The target was FAD assembly factor SdhE from Methylomicrobium.

Target sequence: MASQVLKNLKIYEVYIQYWDPDANDTFLLVGLRGWLHDHADELNVAQAKRLRATDEQVLQLVAQNYEETEDTVDLRLIAEIIKLRR

Starting nanobody, numbered sequentially along the chain: QVQLQESGGGLVQAGGSLRLSCAASGRTSSIYFMGWFRKAPGKEREFVAAIRWSDGSTYYADSVKGRFAFSRDNAKNTVYLQMNSLKPEDTAVYYCVAVAFDPDSSSPGGIYKYWGQGTQVTVSS

A model of the two together, with the target as the first chain:
């Protein structure tokens, strides 16, 4: 069975790859990314690379969508989490 | 499985301050974020502030940056929103939100959102 951290990484990847602001339930996606931040030590090297690649997609989406709306607030909050990674 | 209780709302004149509290109870060990949203009549609910539980990092909507400060009690599952330099446009019902991991839930990734009942903040000119 897949670990919870791998399951949640896959969900994050799908949400960002197929980003649809009309389907977003505000605060849940940032909650998922925050969960991944707190469990990042459970990722192997390849999975950590996948997380970083997906984070880069978020940064690209934020740069493309300058309008602040409830539908995009999760992306902006995730961008702040990415800045605090260490 | 998480209950949220807001307090601290009220009537205040423009330029004044209020401090909102939100106490979490129940299965609070899996909270990852807490936040505040507000709803004014005739407007969509809007994000105000969030705090990440693990390290206390705070995030604010542009409309409240520099005026509002979000904090947590070190020993308790309670958060505070200090609201300074209040304006009439800050008038709204303020809702506390907790985002928690519940592995038994059917929500994607086990991430679930809990809401408080709301507290009214009214800022008169």
């Amino acid at each position: 069975m897949a670990s919870q951290v791998l399951k949640n990484l896959k969900i994050y990847e799908v949400y960002i790859q197929y980003w649809d602001p009309d389907a977003n339930d505000t605060f849940l996606l940032v909650g998922l990314r925050g969960w991944l931040h707190d469990h990042a030590d459970e990722l192997n090297v390849a999975q950590a690379k996948r997380l970083r690649a997906t984070d880069e997609q978020v940064l690209q989406l934020v740069a493309q969508n300058y309008e602040e709306t409830e539908d995009t607030v999760d992306l902006r909050l995730i961008a702040e989490i990415i800045k605090l990674r260490r | 499985q998480v209950q949220l209780q807001e307090s601290g709302g009220g009537l205040v004149q423009a330029g004044g301050s209020l401090r909102l509290s939100c106490a979490a109870s129940g299965r609070t060990s899996s909270i990852y974020f807490m936040g505040w949203f507000r709803k004014a009549p005739g407007k969509e609910r809007e994000f105000v502030a969030a705090i990440r539980w693990s390290d206390g990092s705070t995030y604010y909507a542009d409309s409240v940056k520099g005026r509002f400060a979000f904090s947590r009690d070190n020993a308790k599952n309670t958060v505070y929103l200090q609201m300074n330099s209040l304006k009439p446009e800050d008038t709204a019902v303020y809702y506390c939100v907790a985002v928690a991991f519940d592995p038994d839930s059917s929500s994607p990734g086990g991430i679930y959102k809990y809401w408080g009942q709301g507290t009214q903040v009214t800022v008169s000119s």

All structures and outcomes described here were computed from predicted interfaces rather than measured.

## Design 1: S57I

Ser57, in the binder's CDR2, only grazed the target's Leu84. When S57I was modeled, the complex was destabilized, and the starting nanobody remained the working design. The variant could not be placed reliably on the target, so there were no contacts to explain the loss.

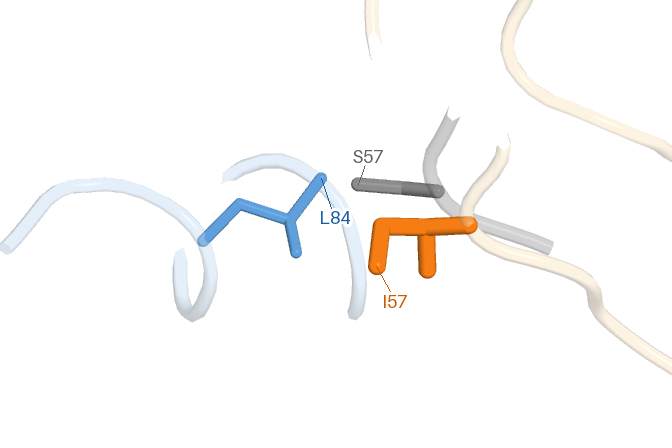
S57I beside the target's Leu84, with the old side chain gray, the new one orange and target residues blue. In every panel, a dashed line is a polar contact in that particular model; the text follows the consensus of the predictions, so the two can differ.

## Design 2: Y32H, R52K

Tyr32 in CDR1 lay against the target's Trp35, Asp38 and His39, while Arg52 in CDR2 skimmed its His37, Asp38, Ile81 and Leu84. Expected binding was on par with the working design's, and neither mutation was kept. His32 retained only Trp35, and Lys52 a light touch on His37. The lost contacts may have mattered little, or the mutations may have offset each other.

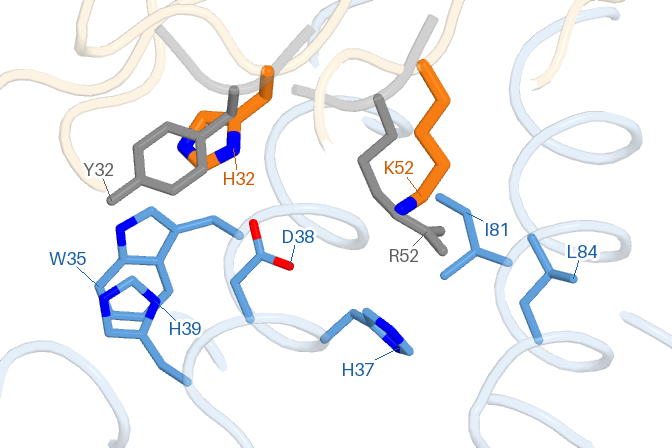
Y32H and R52K with the target's Trp35, His37, Asp38, His39, Ile81 and Leu84.

## Design 3: F33M, V99L, K113V

Phe33 in CDR1 covered the target's Phe27, Val30, Gly31 and Ile81. In CDR3, Val99 touched the same Phe27, and Lys113 made a salt bridge to target Asp25 and a hydrogen bond to the Thr26 backbone. Judged against the working design, the predicted hold was firmer, and all three mutations were carried forward.

Met33 only brushed the target, Leu99 added contact with Gly31, and Val113 settled on target Leu28. The binder's Tyr32 left Asp38 and gained a hydrogen bond to the Gly31 backbone. Removing the phenyl ring may have opened access to this glycine, where the helix backbone lies exposed, but no single mutation could be credited.

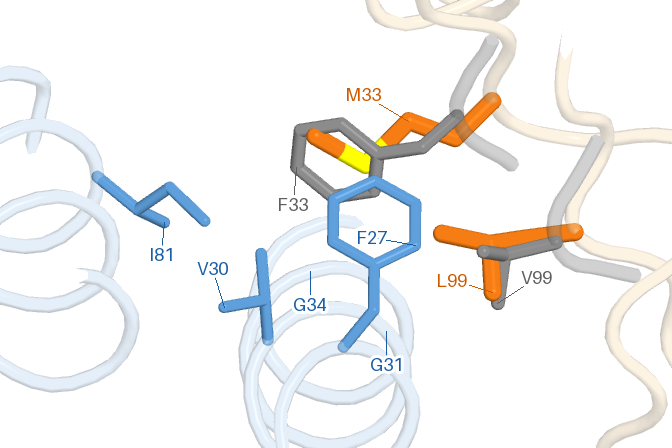
F33M and V99L near the target's Phe27, Val30, Gly31 and Ile81.

## Design 4: Y32E, R52N, S57L

The binder's Tyr32 now rested on target Gly31 and Trp35, Arg52 bonded to target His37 and Asp38, and Ser57 grazed Leu84. The variant's affinity was estimated to be far lower than the working design's, and it was dropped. No trustworthy pose emerged. Removing a positive charge and adding a negative one near the target's acidic Asp38 plausibly contributed.

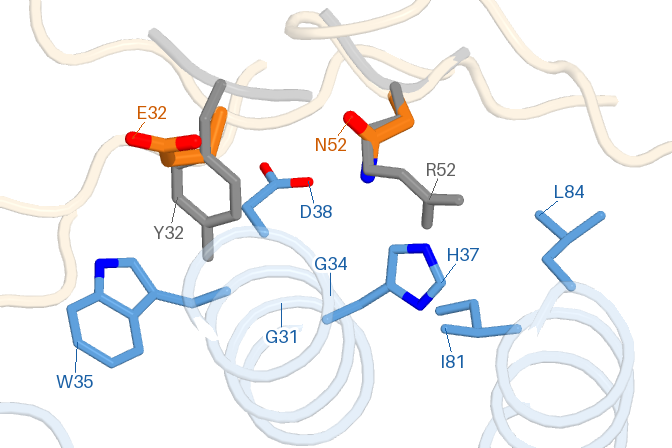
Y32E and R52N laid onto the earlier pose, near the target's Gly31, Trp35, His37 and Asp38.

## Design 5: L99T

Leu99 in CDR3 sat against the target's Phe27 and Gly31. Modeling L99T stabilized the complex, and this became the working design. Threonine kept both contacts, while the binder's Met33 gained Phe27 and its framework Phe37 gained target Val73. A shorter side chain probably let the neighbors settle closer.

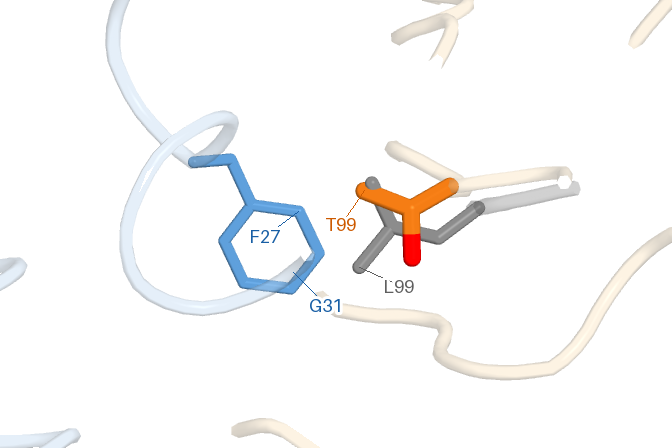
L99T against the target's Phe27 and Gly31.

## Design 6: I111V

Ile111 in CDR3 nestled against the target's Gly31, Leu32 and Trp35. For I111V, binding was expected to be weaker than the working design's, so isoleucine stayed. Valine touched target Leu28, Gly31 and Leu32 but no longer reached Trp35, suggesting that isoleucine's extra carbon helped fill this hydrophobic patch.

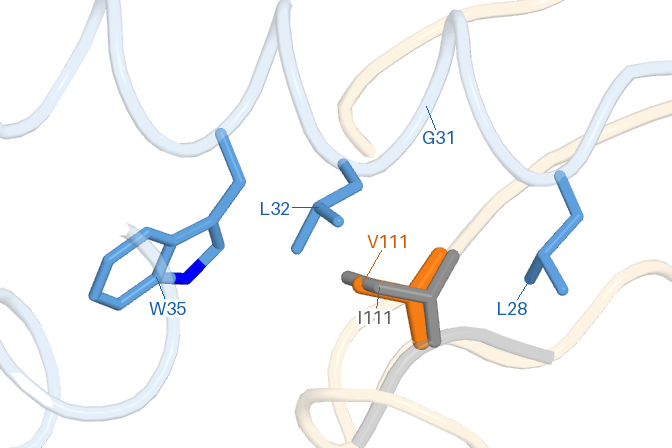
I111V among the target's Leu28, Gly31, Leu32 and Trp35.

## Design 7: Y32F, S57G, V97L

The binder's Tyr32 lay on target Gly31 and Trp35 and hydrogen-bonded to the glycine's backbone. Ser57 skimmed target Leu84, and Val97 in CDR3 touched target Phe27. The modeled hold was looser than the working design's, and nothing was kept.

Phe32 preserved the packing but, lacking a hydroxyl, lost the hydrogen bond. Gly57 made no lasting contact, and Leu97 still met Phe27. The missing bond was a plausible cause, though glycine might also have loosened CDR2.

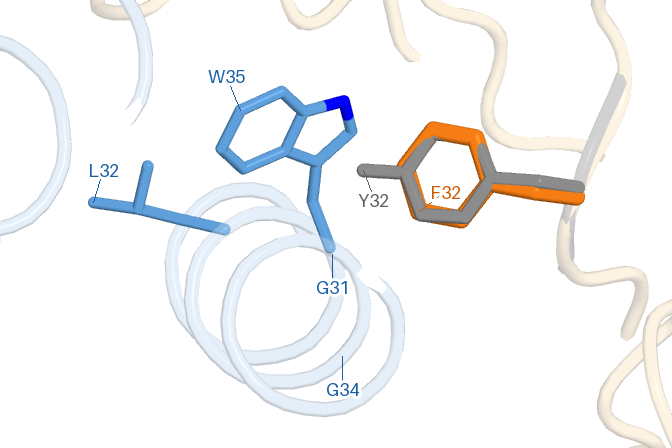
Y32F beside the target's Gly31, Leu32, Gly34 and Trp35.

## Design 8: Y32H, W53L

The binder's Tyr32 again started on target Gly31 and Trp35, whereas Trp53 in CDR2 had no consistent partner. Estimated affinity was higher than the working design's, and both mutations were adopted. His32 reproduced tyrosine's packing and its hydrogen bond to the Gly31 backbone with a smaller ring, and Leu53 stayed off the target. The contacts did not explain the gain.

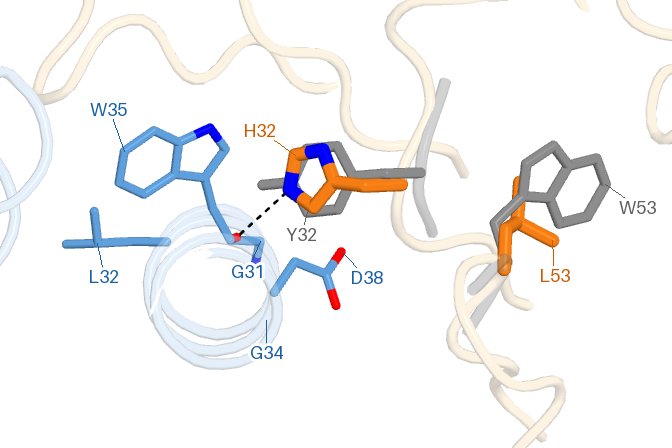
Y32H and W53L with the target's Gly31, Trp35 and Asp38.

## Design 9: R52Y, T99V, S107D

The binder's Arg52 touched and hydrogen-bonded to target His37, Thr99 sat on target Phe27 and Gly31, and Ser107 in CDR3 had no steady contact. When these mutations were modeled, the complex was strongly destabilized, and they were discarded.

Tyr52 bonded to target Asp38 and the Gly34 backbone, Val99 kept threonine's contacts, and Asp107 stayed free. However, the binder's His32 lost its bond to Gly31, and Met33 lost Phe27. Tyrosine may have won its contacts at its neighbors' expense.

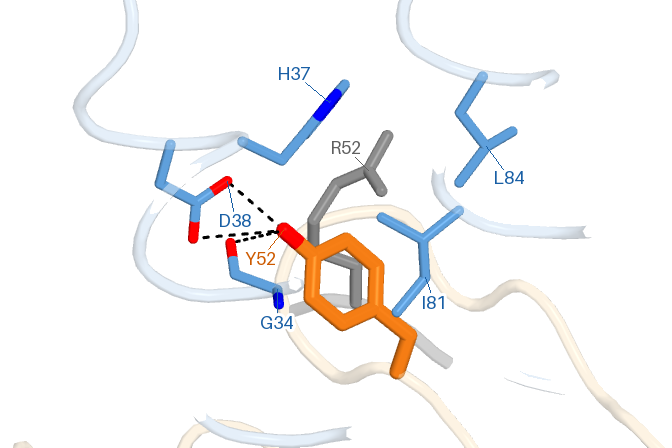
R52Y among the target's Gly34, His37, Asp38 and Leu84.

## Design 10: R52Y, Y59M, V97I

The binder's Arg52 engaged target His37, Tyr59 in CDR2 spanned target Glu80, Ile81 and Leu84, and Val97 met target Phe27. Binding was expected to weaken, so the working design stood.

Tyr52 repeated its contacts from design 9, Met59 lay on target Leu77 and Glu80, and Ile97 kept Phe27. The binder's Met33 again lost Phe27. Two losses sharing R52Y hinted that a rigid ring fitted poorly there, although it was never tested alone.

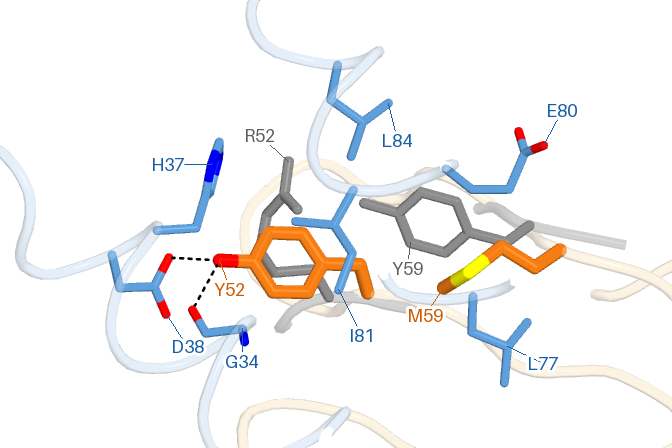
R52Y and Y59M with the target's Gly34, His37, Asp38, Leu77, Glu80 and Leu84.

## Design 11: T99V

The binder's Thr99 contacted target Phe27 and Gly31. Judged against the working design, the predicted hold of T99V was neither firmer nor looser, and threonine stayed. The similarly shaped valine touched the same two residues. Compact, beta-branched shape thus seemed to matter more than the hydroxyl, and design 9's loss probably came from its other mutations.

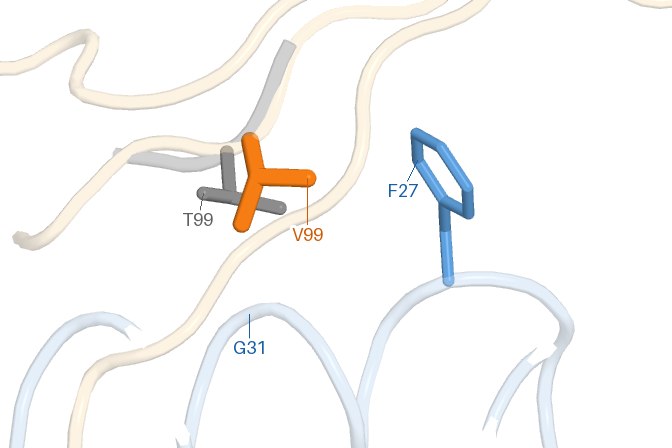
T99V against the target's Phe27 and Gly31.

## Design 12: Y59F, T99V, Y112E

The binder's Tyr59 lay along target Glu80, Ile81 and Leu84, Thr99 touched target Phe27 and Gly31, and Tyr112 in CDR3 had no regular partner. Affinity was estimated to be higher, and this variant became the working design.

Phe59 rested on target Leu77 and Glu80, Val99 kept the same partners, and Glu112 made no stable contact. Since T99V alone had been neutral, the gain probably involved the other two mutations. A ring without the hydroxyl may suit nonpolar Leu77, but an indirect effect of Glu112 remained possible.

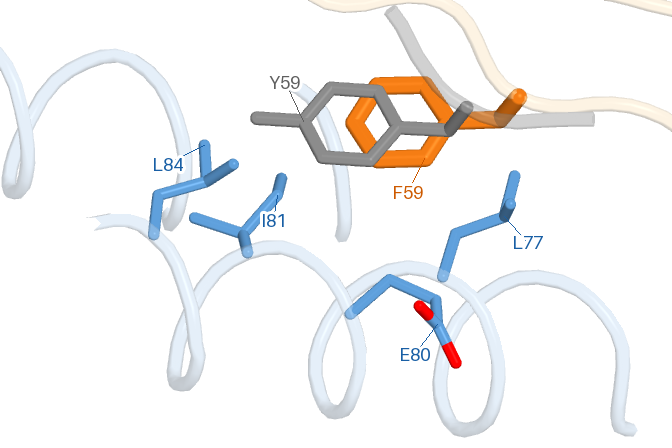
Y59F along the target's Leu77, Glu80, Ile81 and Leu84.

## Design 13: H32T, P103K

The binder's His32 bonded to the target's Gly31 backbone and leaned on its Trp35, while Pro103 in CDR3 grazed target Gln4. In the model, the stability of the complex was essentially unaffected, and the pair was not kept. Lys103 still grazed Gln4, but Thr32 lost both of histidine's contacts. The hydrogen bond therefore looked dispensable here, weakening it as an explanation for design 7.

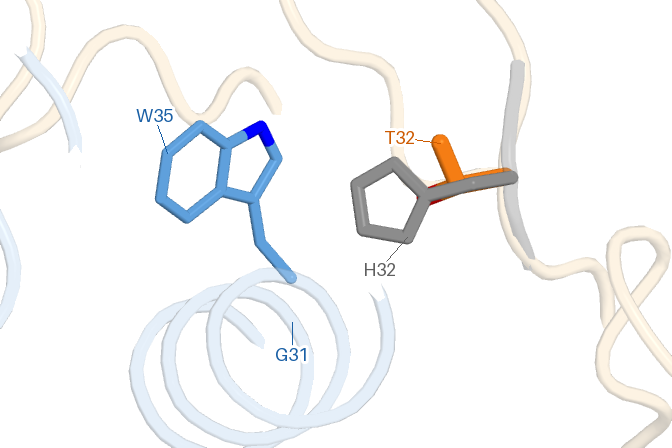
H32T beside the target's Gly31 and Trp35.

## Design 14: I111F, V113K

In CDR3, Ile111 fitted among target Leu28, Gly31, Leu32 and Trp35, and Val113 covered target Phe27 and Leu28. Expected binding was weaker than the working design's, and both mutations were rejected.

Phe111 lost Leu28. Lys113 recovered its original bonds to target Asp25 and Thr26 but gave up Phe27, and the binder's Pro108 came off target Tyr15. The larger ring may have displaced the loop, and the restored salt bridge was not enough to offset the losses.

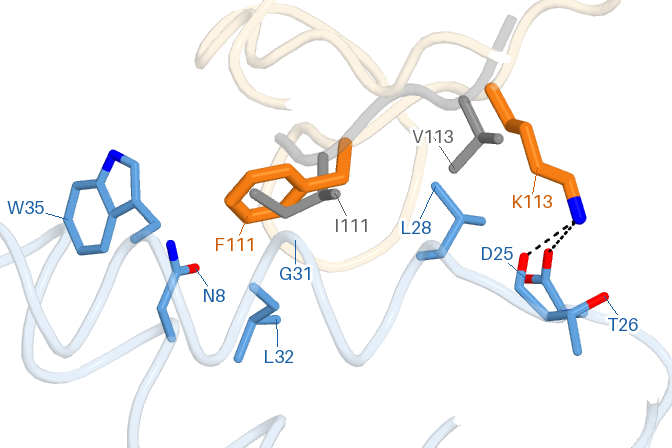
I111F and V113K with the target's Asp25, Thr26, Leu28, Gly31, Leu32 and Trp35.

## Design 15: S57F, F59V, G109D

The binder's Ser57 rested on target Leu84 and Phe59 on target Leu77 and Glu80, while the backbone of Gly109 in CDR3 bonded to target Asn8. The computed hold was far looser than that of the working design, which was retained. With no reliable pose, the cause was uncertain: crowding at position 57, loss of the ring at 59 or strain from replacing glycine could each have contributed.

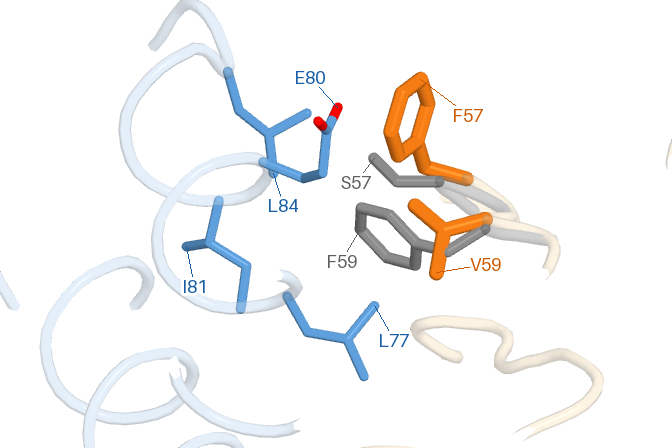
F59V and S57F laid onto the earlier pose, near the target's Leu77, Glu80, Ile81 and Leu84.

## Design 16: H32D, I111L, V113E

The binder's His32 engaged target Gly31 and Trp35, Ile111 filled the patch from Leu28 to Trp35, and Val113 touched target Phe27 and Leu28. Estimated affinity fell below the working design's, and the variant was set aside.

Asp32 only brushed Trp35, Leu111 kept only target Leu32, and Glu113 only Leu28. Leucine's different branching seemed to fit less well, and carboxylates were probably poor partners for this largely nonpolar surface.

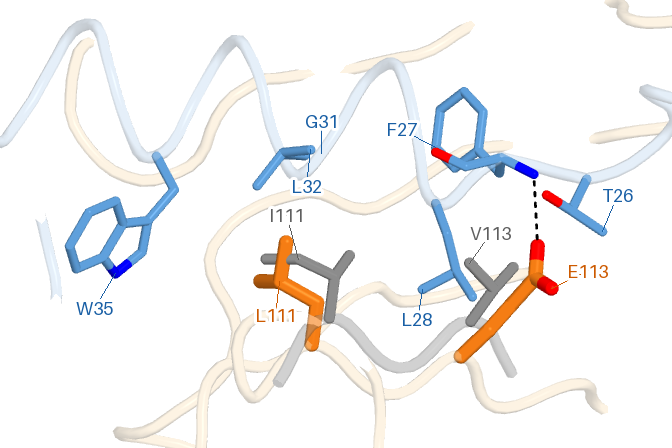
I111L and V113E near the target's Phe27, Leu28, Gly31, Leu32 and Trp35.

## Design 17: R52T, P108L, I111F

The binder's Arg52 now formed a salt bridge with target Asp38, bonded to the Gly34 backbone and lay across Ile81 and Leu84. In CDR3, Pro108 touched target Tyr15 and Leu28, and Ile111 occupied its usual patch. Modeling the three mutations greatly destabilized the complex, and none was kept.

Thr52 made no lasting contact. Leu108 added target Ile11 and Phe111 kept isoleucine's partners, but the binder's Gly109 lost its bond to target Asn8. Extra hydrophobic bulk apparently could not replace the polar anchors.

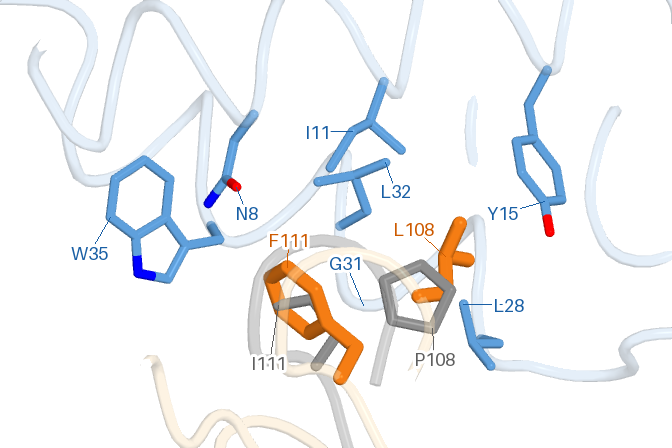
I111F and P108L with the target's Asn8, Ile11, Tyr15, Leu28 and Trp35.

## Design 18: F59N, V99Y, P108W

The binder's Phe59 lay on target Leu77 and Glu80, Val99 on Phe27 and Gly31, and Pro108 on Tyr15 and Leu28. Binding was expected to be weaker, leaving the working design unchanged.

Trp108 gained target Asp25 and Leu29, but Asn59 lost Leu77 and Tyr99 traded Phe27 for target Val30. The binder's Met33 and Phe37 also lost Phe27, as though the added bulk had pried open the cluster around that ring.

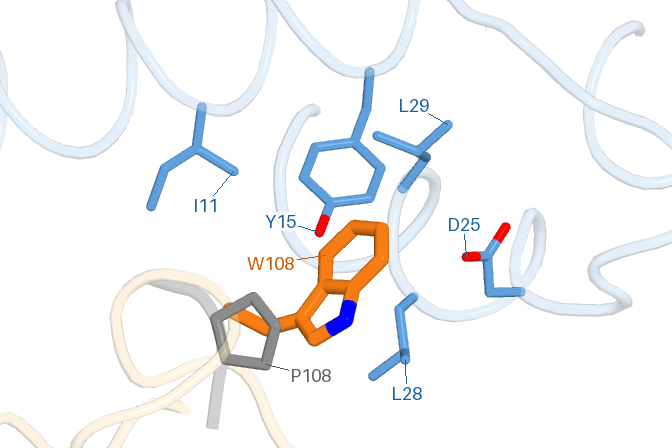
P108W among the target's Ile11, Tyr15, Asp25, Leu28 and Leu29.

## Design 19: R52K, D55F

In CDR2, Arg52 linked target Gly34 and Asp38 with Ile81 and Leu84, while Asp55 sat near the like-charged Asp38. Judged against the working design, the predicted hold was much looser, and the pair was dropped.

Lys52 kept the salt bridge and backbone bond but exchanged Ile81 and Leu84 for target His37. Phe55 found no partner, and the framework's Phe37 and Arg45 lost packing. R52K had been tolerated alongside Y32H in design 2, so either D55F was costly or arginine had since become more important.

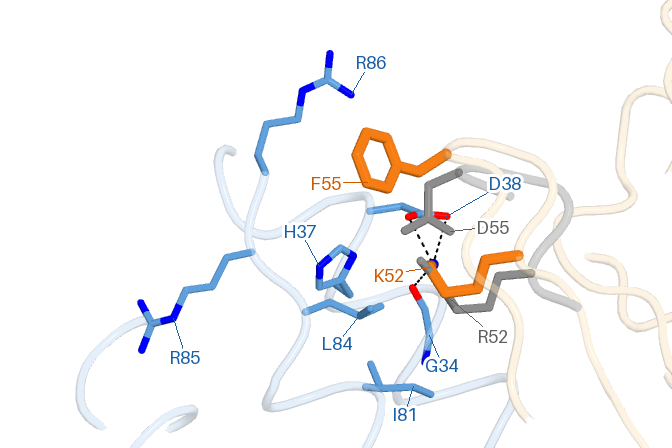
R52K and D55F near the target's Gly34, His37, Asp38, Ile81 and Leu84.

## The final design

Design 12 was the best overall, carrying Y32H, F33M, W53L, Y59F, Y112E and K113V, with position 99 back at its original valine. It was predicted to bind far better than the starting nanobody, through a confidently modeled interface.

Final sequence: QVQLQESGGGLVQAGGSLRLSCAASGRTSSIHMMGWFRKAPGKEREFVAAIRLSDGSTFYADSVKGRFAFSRDNAKNTVYLQMNSLKPEDTAVYYCVAVAFDPDSSSPGGIEVYWGQGTQVTVSS

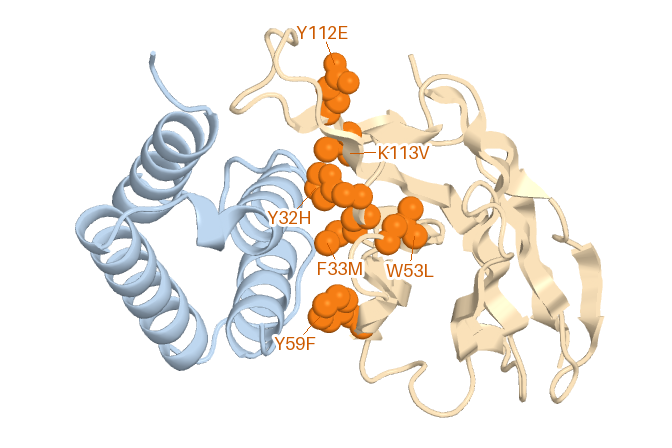
The whole final complex, with the target pale blue, the binder pale orange and side chains that differ from the start as orange spheres.

The predictions favored a close hydrophobic fit around the target's Phe27, supplied by the binder's Met33, Val97, Val99 and Val113 and its framework Phe37 and Phe47. Position 99 did best with compact threonine or valine. Position 111 did best with isoleucine, which spanned target Leu28 to Trp35. Around this core, the favored binder had an aromatic ring at 59 against target Leu77 and Glu80, arginine at 52 reaching target Asp38, and Pro108 and Gly109 meeting target Tyr15 and Asn8. Position 32 accepted tyrosine, histidine or threonine.

The clearest things to avoid, from single mutations, were leucine at 99, valine at 111 and isoleucine in place of Ser57. Combined mutations argued less directly against acidic residues at 32 or 113, aromatic rings at 52, 55, 99 or 111, short side chains at 52 and loss of the ring at 59. Larger side chains often added contacts in designs whose predicted binding fell, so a good fit with the neighbors appeared to count for more than added bulk.